The target was a NUDIX hydrolase from Tunicatimonas.

Target sequence: MNPTPERIHAQFGNQVRVRVCAICFSGDDLLLIAHRGLTEEGYFIAPPGGGIEFGESAEEALYREVEEETGLQIDKPQFLFVHEFIGPPLHAIELFFSADIRGGTLKVGTDPEMEDSGQIIERVQFMSPQEIYAEQKGQFHQIIRHCNHPKELLSLRGYFKFDNKTRN

Starting binder sequence: NISRIKSMIDSLLMVMAYLYLYLEQLLEQKDTGDEGKENQFSVFSKGKSVEEQIKEVNRELEKIEKIIIALQKRLKEEEKQ

Backbone model:
Amino acid sequence: MNPTPERIHAQFGNQVRVRVCAICFSGDDLLLIAHRGLTEEGYFIAPPGGGIEFGESAEEALYREVEEETGLQIDKPQFLFVHEFIGPPLHAIELFFSADIRGGTLKVGTDPEMEDSGQIIERVQFMSPQEIYAEQKGQFHQIIRHCNHPKELLSLRGYFKFDNKTRN
Amino acid sequence: NISRIKSMIDSLLMVMAYLYLYLEQLLEQKDTGDEGKENQFSVFSKGKSVEEQIKEVNRELEKIEKIIIALQKRLKEEEKQ
């Protein structure tokens, strides 16, 4: 079997994934996960989130993903909006919720399994509005580009889409 | 353990999708010869030519693909139990 991107597309590219994403603040600072490994600043930076598992409600997935990825426990999830991402190999419907941070201990450093590879480093952090909207808009989740301040996310309602299937 | 493996694959697919977006931008810059123009991804490229960046992105995509394949194999082994 050829290990090219075509193998990833064949295995994952014919699925629509339903993900949950959490919008959580500490003061004005937004909880984000930065994936590093391409360059010094080569992050993909997005709110914590992940796929809903069969038999799991969206809110159950939200609690689970936030704790798994950040070490934090959330409370009072409130639905905000839907974001659809179409950019091979991924097609995702993302349900965005606000939530309060109730407890837990923020993870320091990266997932040990990922760090041992030296390829992908995840950094969990609260980022200030100044850090998010300085000059580095290009590697944030597309919905963050839609805003001029991270608190605007709490007021978004409805349906948003990024569709890049013709460019690949 | 199953849940965590699935979450890791999900995160890596997001990273891969964004790397493809970056690669597409780089290829457009190379084809137009417009390597010095403002690029929303230029902060990732300090001191590197477009060709160097394309090679680096392709190397990262290959590495991520291998990690995803390995995680999928682990996932199938865990689901058999």
């Amino acid at each position: 079997m050829n290990p090219t991107p075509e193998r990833i597309h064949a295995q994952f590219g014919n699925q629509v994934r339903v993900r949950v994403c959490a919008i959580c603040f500490s003061g004005d600072d937004l909880l984000l996960i930065a994936h590093r490994g391409l360059t010094e600043e080569g992050y993909f930076i997005a709110p914590p989130g992940g796929g809903i598992e069969f038999g799991e409600s969206a809110e159950e997935a939200l609690y689970r993903e936030v704790e798994e990825e950040t070490g934090l426990q959330i409370d009072k999830p409130q639905f905000l909006f839907v974001h659809e991402f179409i950019g091979p190999p991924l097609h995702a419907i993302e349900l965005f919720f606000s939530a309060d941070i109730r407890g837990g201990t923020l993870k320091v450093g990266t997932d040990p399994e990922m760090e041992d590879s030296g390829q992908i480093i995840e950094r969990v952090q609260f980022m200030s509005p100044q850090e998010i909207y300085a000059e580095q808009k290009g590697q944030f989740h597309q919905i963050i580009r839609h805003c001029n301040h991270p608190k605007e996310l709490l007021s978004l309602r409805g349906y948003f889409k990024f569709d890049n299937k013709t460019r690949n | 353990n199953i849940s965590r493996i699935k979450s890791m694959i999900d995160s890596l697919l997001m990273v891969m999708a964004y790397l493809y977006l970056y690669l597409e931008q780089l290829l457009e810059q190379k084809d137009t010869g417009d390597e010095g123009k403002e690029n929303q991804f230029s902060v990732f490229s300090k001191g590197k030519s477009v060709e160097e960046q394309i090679k680096e992105v392709n190397r990262e995509l290959e590495k991520i693909e291998k990690i995803i394949i390995a995680l999928q194999k682990r996932l199938k082994e865990e689901e058999k139990q």

All structures and binding outcomes described here were computed, and none was measured.

## Step 1: M14K+E24S

M14K+E24S was predicted to bind worse than the starting design. In the binder's first helix, Met14 had rested against the target's Arg19, Phe44 and Leu90. Lysine kept both hydrophobic contacts but brought a positive charge near Arg19. Further along, Ser24 lost glutamate's hydrogen bond to target Asn164 and its contact with Arg167. Either substitution could explain the decline.

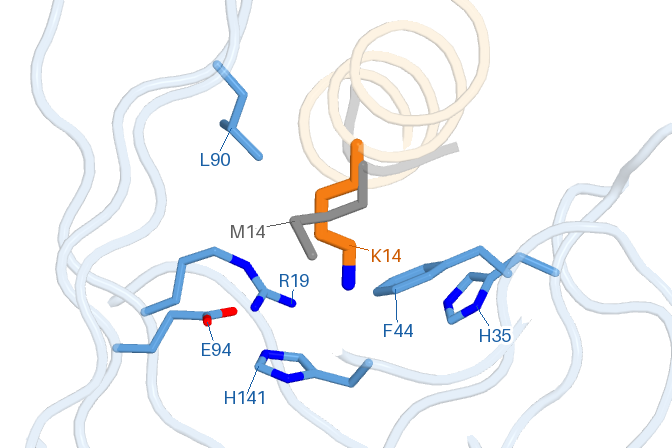
M14K near target Arg19, Phe44 and Leu90, with the old side chain gray, the new one orange and target residues blue. Each close-up shows one of several predicted models, with close polar atoms joined by dashes; a bond that most other predictions lack is treated as absent in the text.

## Step 2: S11H+M16V

S11H+M16V left predicted binding about the same. In the first helix, Ser11 had only grazed the target, whereas histidine hydrogen-bonded to target His35, Glu69 and the Gly49 backbone. Val16, like methionine, touched target Ile8 and Pro89. The added bonds brought the pair no net gain, perhaps because burying polar groups costs them their bonds to water.

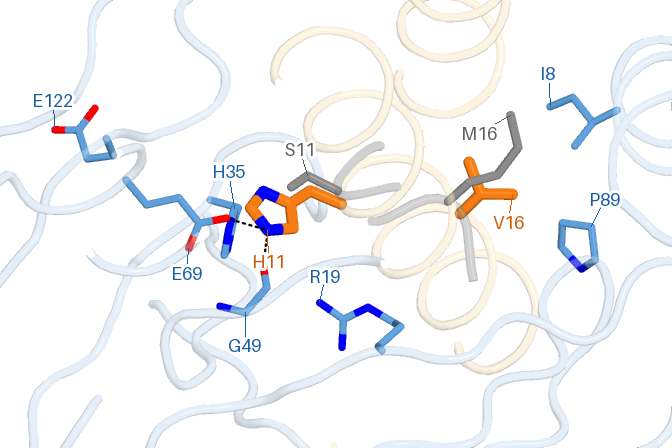
S11H+M16V with target Ile8, His35, Gly49, Glu69 and Pro89.

## Step 3: F44V

The calculation rated F44V about level with the starting design. The binder's Phe44, in the loop between its helices, had leaned on target Tyr43, while valine only brushed Thr39. That aromatic contact apparently contributed little.

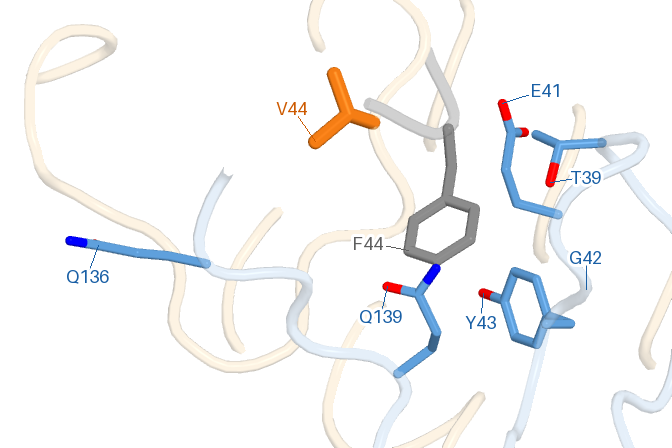
Binder substitution F44V beside target Thr39 and Tyr43.

## Step 4: L21S

L21S was disfavored by the calculation. Leu21, in the first helix, had lain against target Phe162 and Asn164. Serine hydrogen-bonded to Asn164 but no longer reached the aromatic ring. Polar bonds also appeared elsewhere, yet they seemingly could not replace leucine's nonpolar coverage.

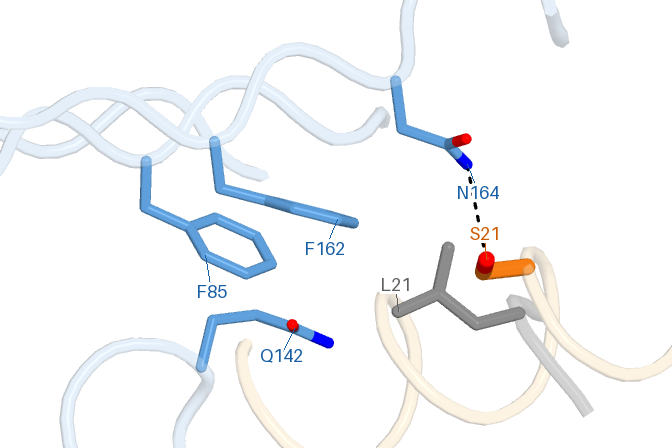
L21S with target Phe162 and Asn164.

## Step 5: M16L

M16L was predicted to bind better and was carried forward. Leucine kept methionine's contact with target Pro89 and gave up Ile8, while Val15 and Leu19 on the same helix gained contact with target Gly37. Leucine is less flexible than methionine and suits helices better than the valine tried earlier, so it may have seated the helix more favorably. Its own contacts did not explain the gain.

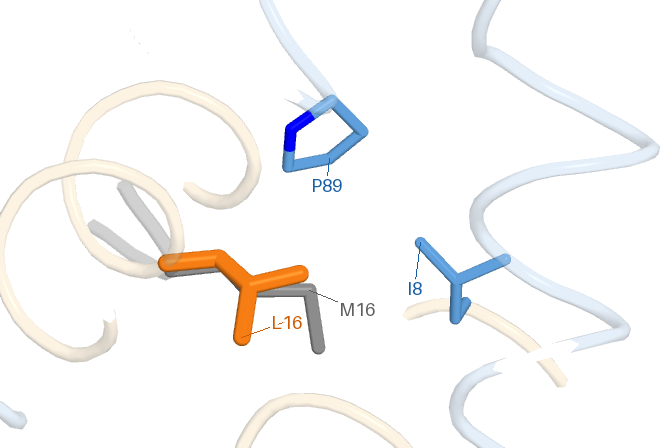
M16L between target Ile8 and Pro89.

## Step 6: A17V

With A17V, predicted binding was worse than for the best design so far. Ala17, in the first helix, had touched target Phe85, and valine reached Gly87 and Leu90 as well. However, the binder's Val15 lost target Gly37 and its Leu16 lost Pro89. The branched side chain may have been too bulky, nudging its neighbors out of place.

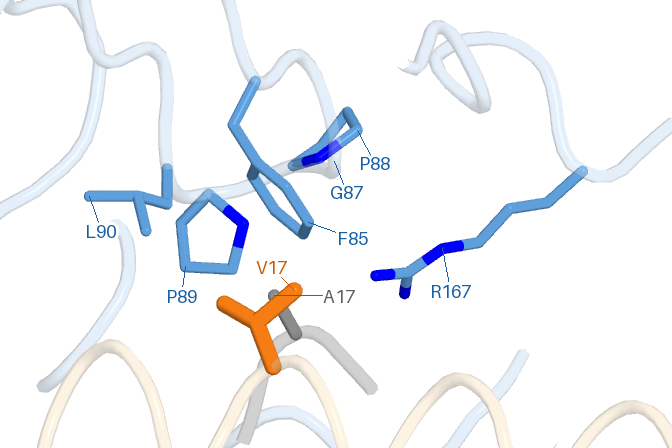
A17V among target Phe85, Gly87 and Leu90.

## Step 7: Q40E

Q40E made no appreciable difference to predicted binding. The binder's loop residue Gln40 had skimmed target Gln139, Gln142 and Phe162. Glutamate formed a salt bridge with target Arg145 and a backbone hydrogen bond with Gly138. Meanwhile, binder Tyr18 and Phe41 lost target Gln139, which may have offset the gain.

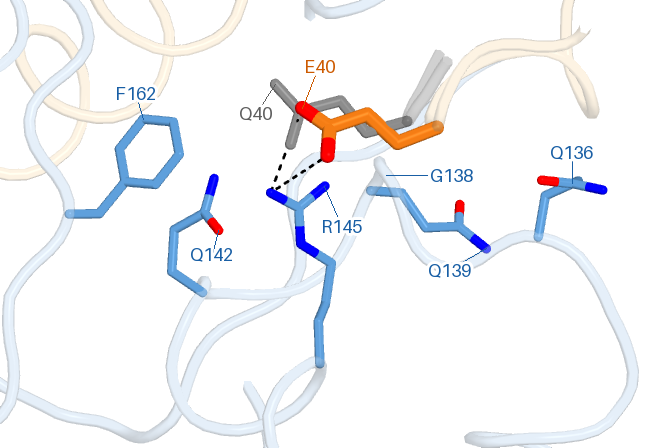
Q40E with target Gly138, Gln139 and Arg145.

## Step 8: A17S

The calculation neither favored nor disfavored A17S. Serine kept alanine's contact with target Phe85 and added a hydrogen bond to the Gly87 backbone. Taken with the valine result, this suggested that small size mattered more than polarity here.

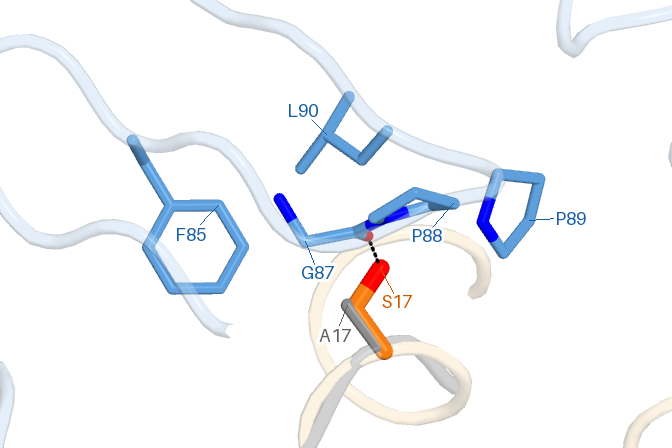
A17S beside target Phe85 and Gly87.

## Step 9: V15S+L21A

V15S+L21A was predicted to bind far worse than the best design so far. Val15 had nestled against the target's His35, Gly37 and Phe44, and serine made only faint contact there. Ala21 lost Phe162 and scarcely reached Asn164. The binder's Leu19 also lost target Gly37 and Leu38, and its Glu24 lost a salt bridge to Arg167. Shrinking two hydrophobic side chains probably loosened the first helix, though their shares could not be separated.

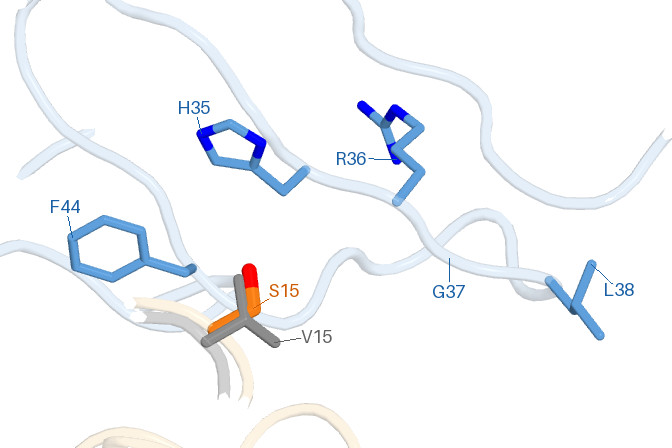
V15S facing target His35, Gly37 and Phe44.

## Step 10: Q25K+E56K

The calculation disfavored Q25K+E56K. Gln25, in the first helix, had touched target Arg167, whereas lysine, possibly repelled, found no lasting partner. In the second helix, Glu56 had contacted target Thr39 and hydrogen-bonded to the Glu40 backbone. Lys56 removed the like-charge pairing with Glu40 but formed no salt bridge and lost the hydrogen bond. Either site could have been responsible.

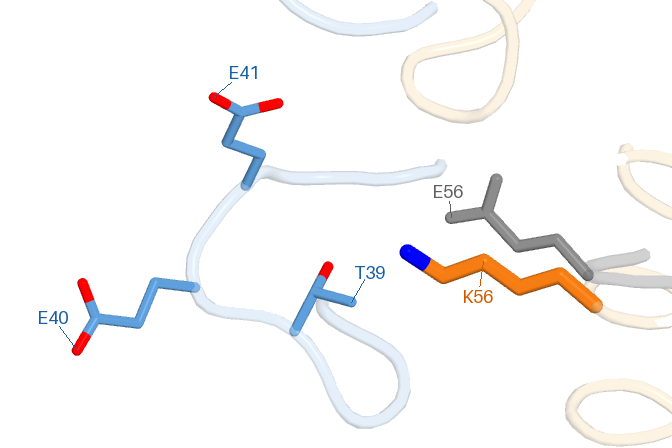
E56K near target Thr39 and Glu40.

## Step 11: R74Y

For R74Y, predicted binding was essentially unchanged. Arg74, late in the second helix, had made a salt bridge with target Glu113 and a hydrogen bond to its backbone. Tyrosine made no persistent contact. The ion pair seemed dispensable, as those exposed to water often are.

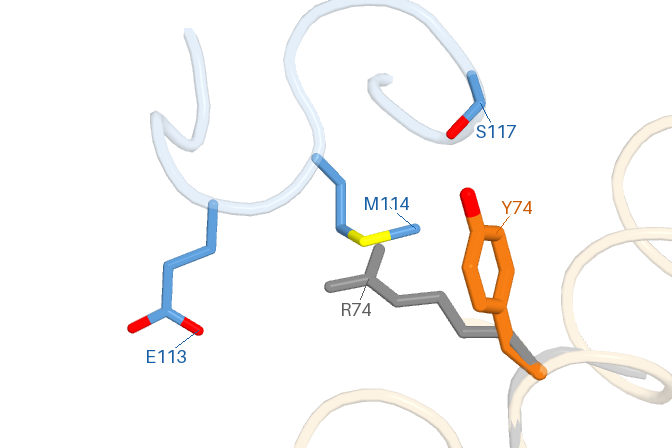
R74Y near target Glu113.

## Step 12: M14F

M14F was predicted to bind about as well as the best design so far. Phenylalanine retained methionine's contacts with the target's Arg19, Phe44, Phe85 and Leu90 and added Glu94. This largely hydrophobic strand surface apparently accepted a ring without rewarding it.

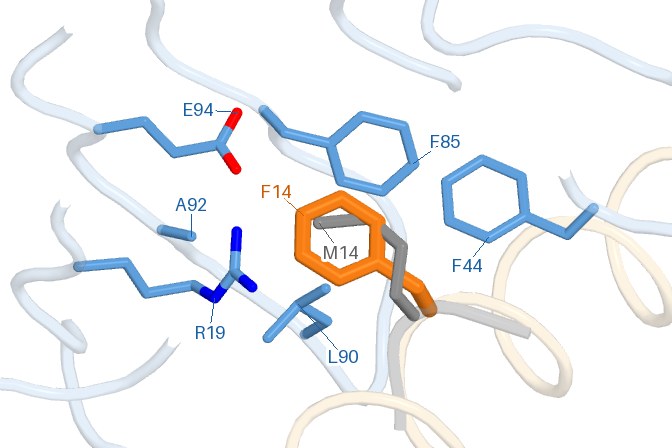
M14F among target Arg19, Phe44, Phe85, Leu90 and Glu94.

## Step 13: V43H

V43H was favored by the calculation and joined M16L in the best design so far. In the binder's loop, valine had simply touched target Gln136. Histidine kept that contact and hydrogen-bonded to the Gly138 backbone, which plausibly secured the loop. Elsewhere, binder Glu24 regained a hydrogen bond to target Asn164.

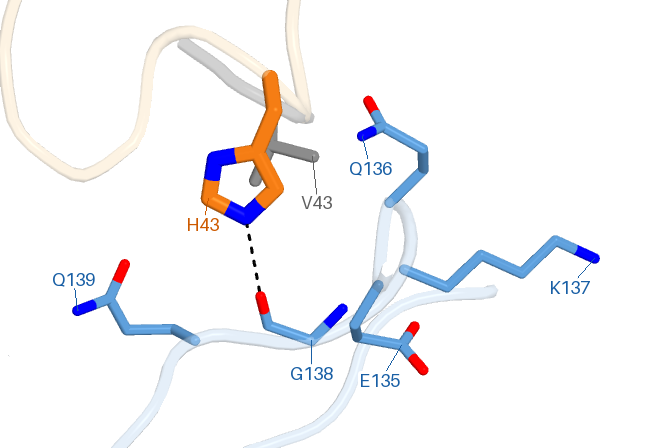
V43H with target Gln136 and Gly138.

## Step 14: M8Q

Predicted binding held steady with M8Q. Met8, early in the first helix, had touched target Met114, Ser117 and Gln119, and glutamine engaged none of them consistently. That patch appeared to add little, although a new hydrogen bond from binder Gln72 to target Gln11 may have compensated.

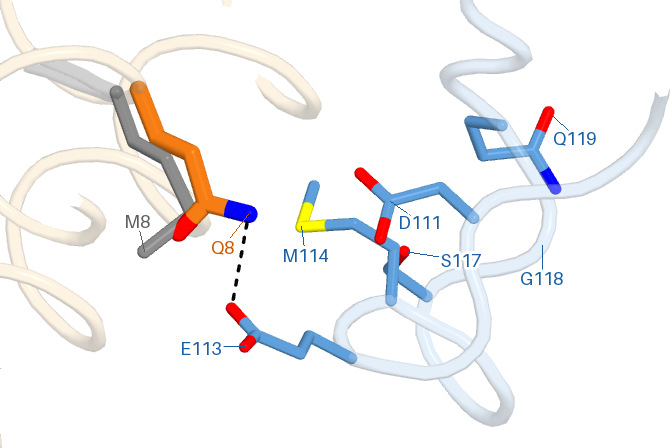
M8Q near target Met114, Ser117 and Gln119.

## Step 15: Q40P

Q40P was predicted to bind worse. In the best design so far, the binder's Gln40 touched target Gln139 and hydrogen-bonded to Gln142 and Arg145. Proline made only a backbone hydrogen bond with Gly138. Since glutamate had been tolerated in an earlier background, the cost may have come from losing a long polar side chain or from constraining the loop.

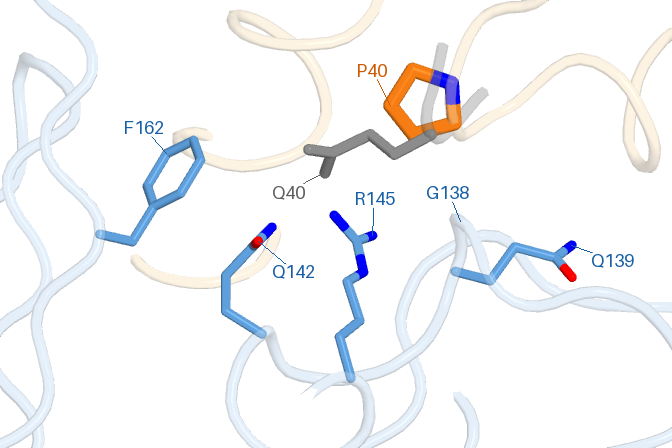
Q40P with target Gly138, Gln139, Gln142 and Arg145.

## Step 16: L19A+Q40P

L19A+Q40P was also disfavored relative to the best design so far. Leu19, in the first helix, had covered target Gly37 and Leu38, while alanine only grazed Leu38. Pro40 again traded glutamine's side-chain bonds for a backbone bond to target Gly138. Because proline alone had been unfavorable, the effect of Ala19 remained uncertain.

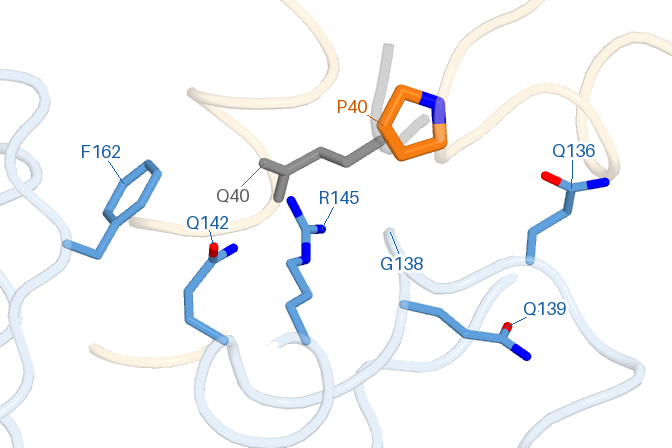
Q40P near target Gly138, Gln142 and Arg145.

## Step 17: L23M

L23M had no clear effect on predicted binding. Neither leucine nor methionine made lasting target contact from this position in the first helix, consistent with a neutral exchange of similar side chains.

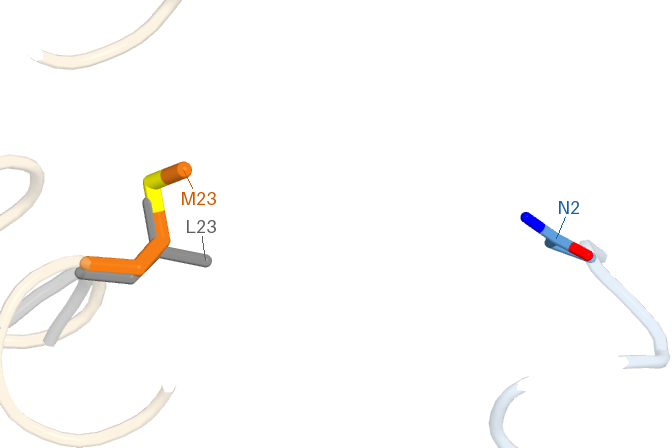
L23M with target Asn2.

## Step 18: L12G+I69L

L12G+I69L was predicted to bind better and was kept. Leu12, in the first helix, had rested on target Ile120, which glycine hardly reached. In the second helix, Leu69 touched target Arg7 and Ile8 just as isoleucine had. Elsewhere, binder Ile64 gained contact with Ile120, and binder Ser7 and Gln40 gained hydrogen bonds to target Glu69 and Gln139. The helices may have resettled, but the contacts at the substituted positions did not explain the gain, and neither substitution was tried alone.

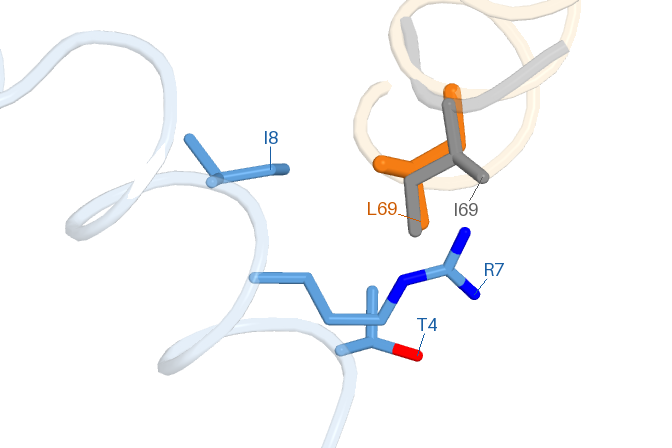
I69L beside target Arg7 and Ile8.

## The final design

The best design overall carried L12G+M16L+V43H+I69L and was predicted to bind far better than the start, with a confidently modelled interface.

Final sequence: NISRIKSMIDSGLMVLAYLYLYLEQLLEQKDTGDEGKENQFSHFSKGKSVEEQIKEVNRELEKIEKIILALQKRLKEEEKQ

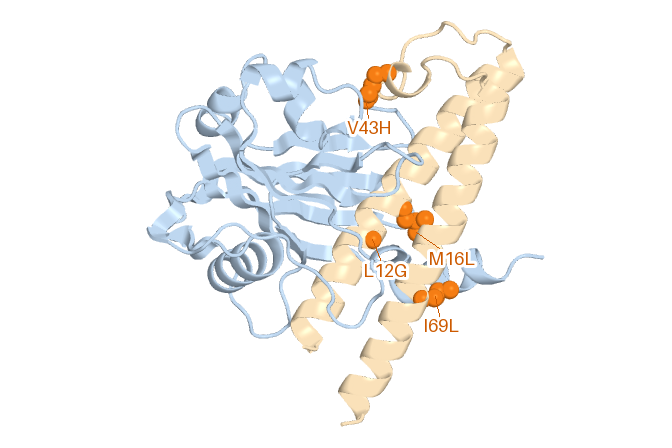
The final complex, with the target pale blue, the binder pale orange and side chains that differ from the start as orange spheres.

## What the target wants

The predictions favored a first helix with a hydrophobic face. Methionine or phenylalanine at binder position 14 suited the target's Phe44 and Leu90, Val15 met His35 and Gly37, Leu16 met Pro89, and Leu21 covered Phe162. Position 17, against target Phe85, called for a small residue such as alanine or serine.

Polar contacts completed the modelled interface. The binder's loop did best with histidine at 43, bonded to the target's Gly138 backbone, and accepted glutamine or glutamate at 40. Binder Ser3, Ser7 and Asp10 engaged the target's glutamates and Arg19, and Tyr18 lay against its Phe44 and Phe85, but these were never varied. Gly12 and Leu69 were favored as a pair, while positions 8, 23, 44 and 74 tolerated the replacements tried.

The calculation disfavored valine at 17, serine at 21, proline at 40 and, most strongly, shrinking 15 and 21 together. Lysines near the target's Arg19 or Arg167 also looked best avoided, though both were tried only in double substitutions. Extra hydrogen bonds or salt bridges often brought no predicted gain, especially when existing packing was lost.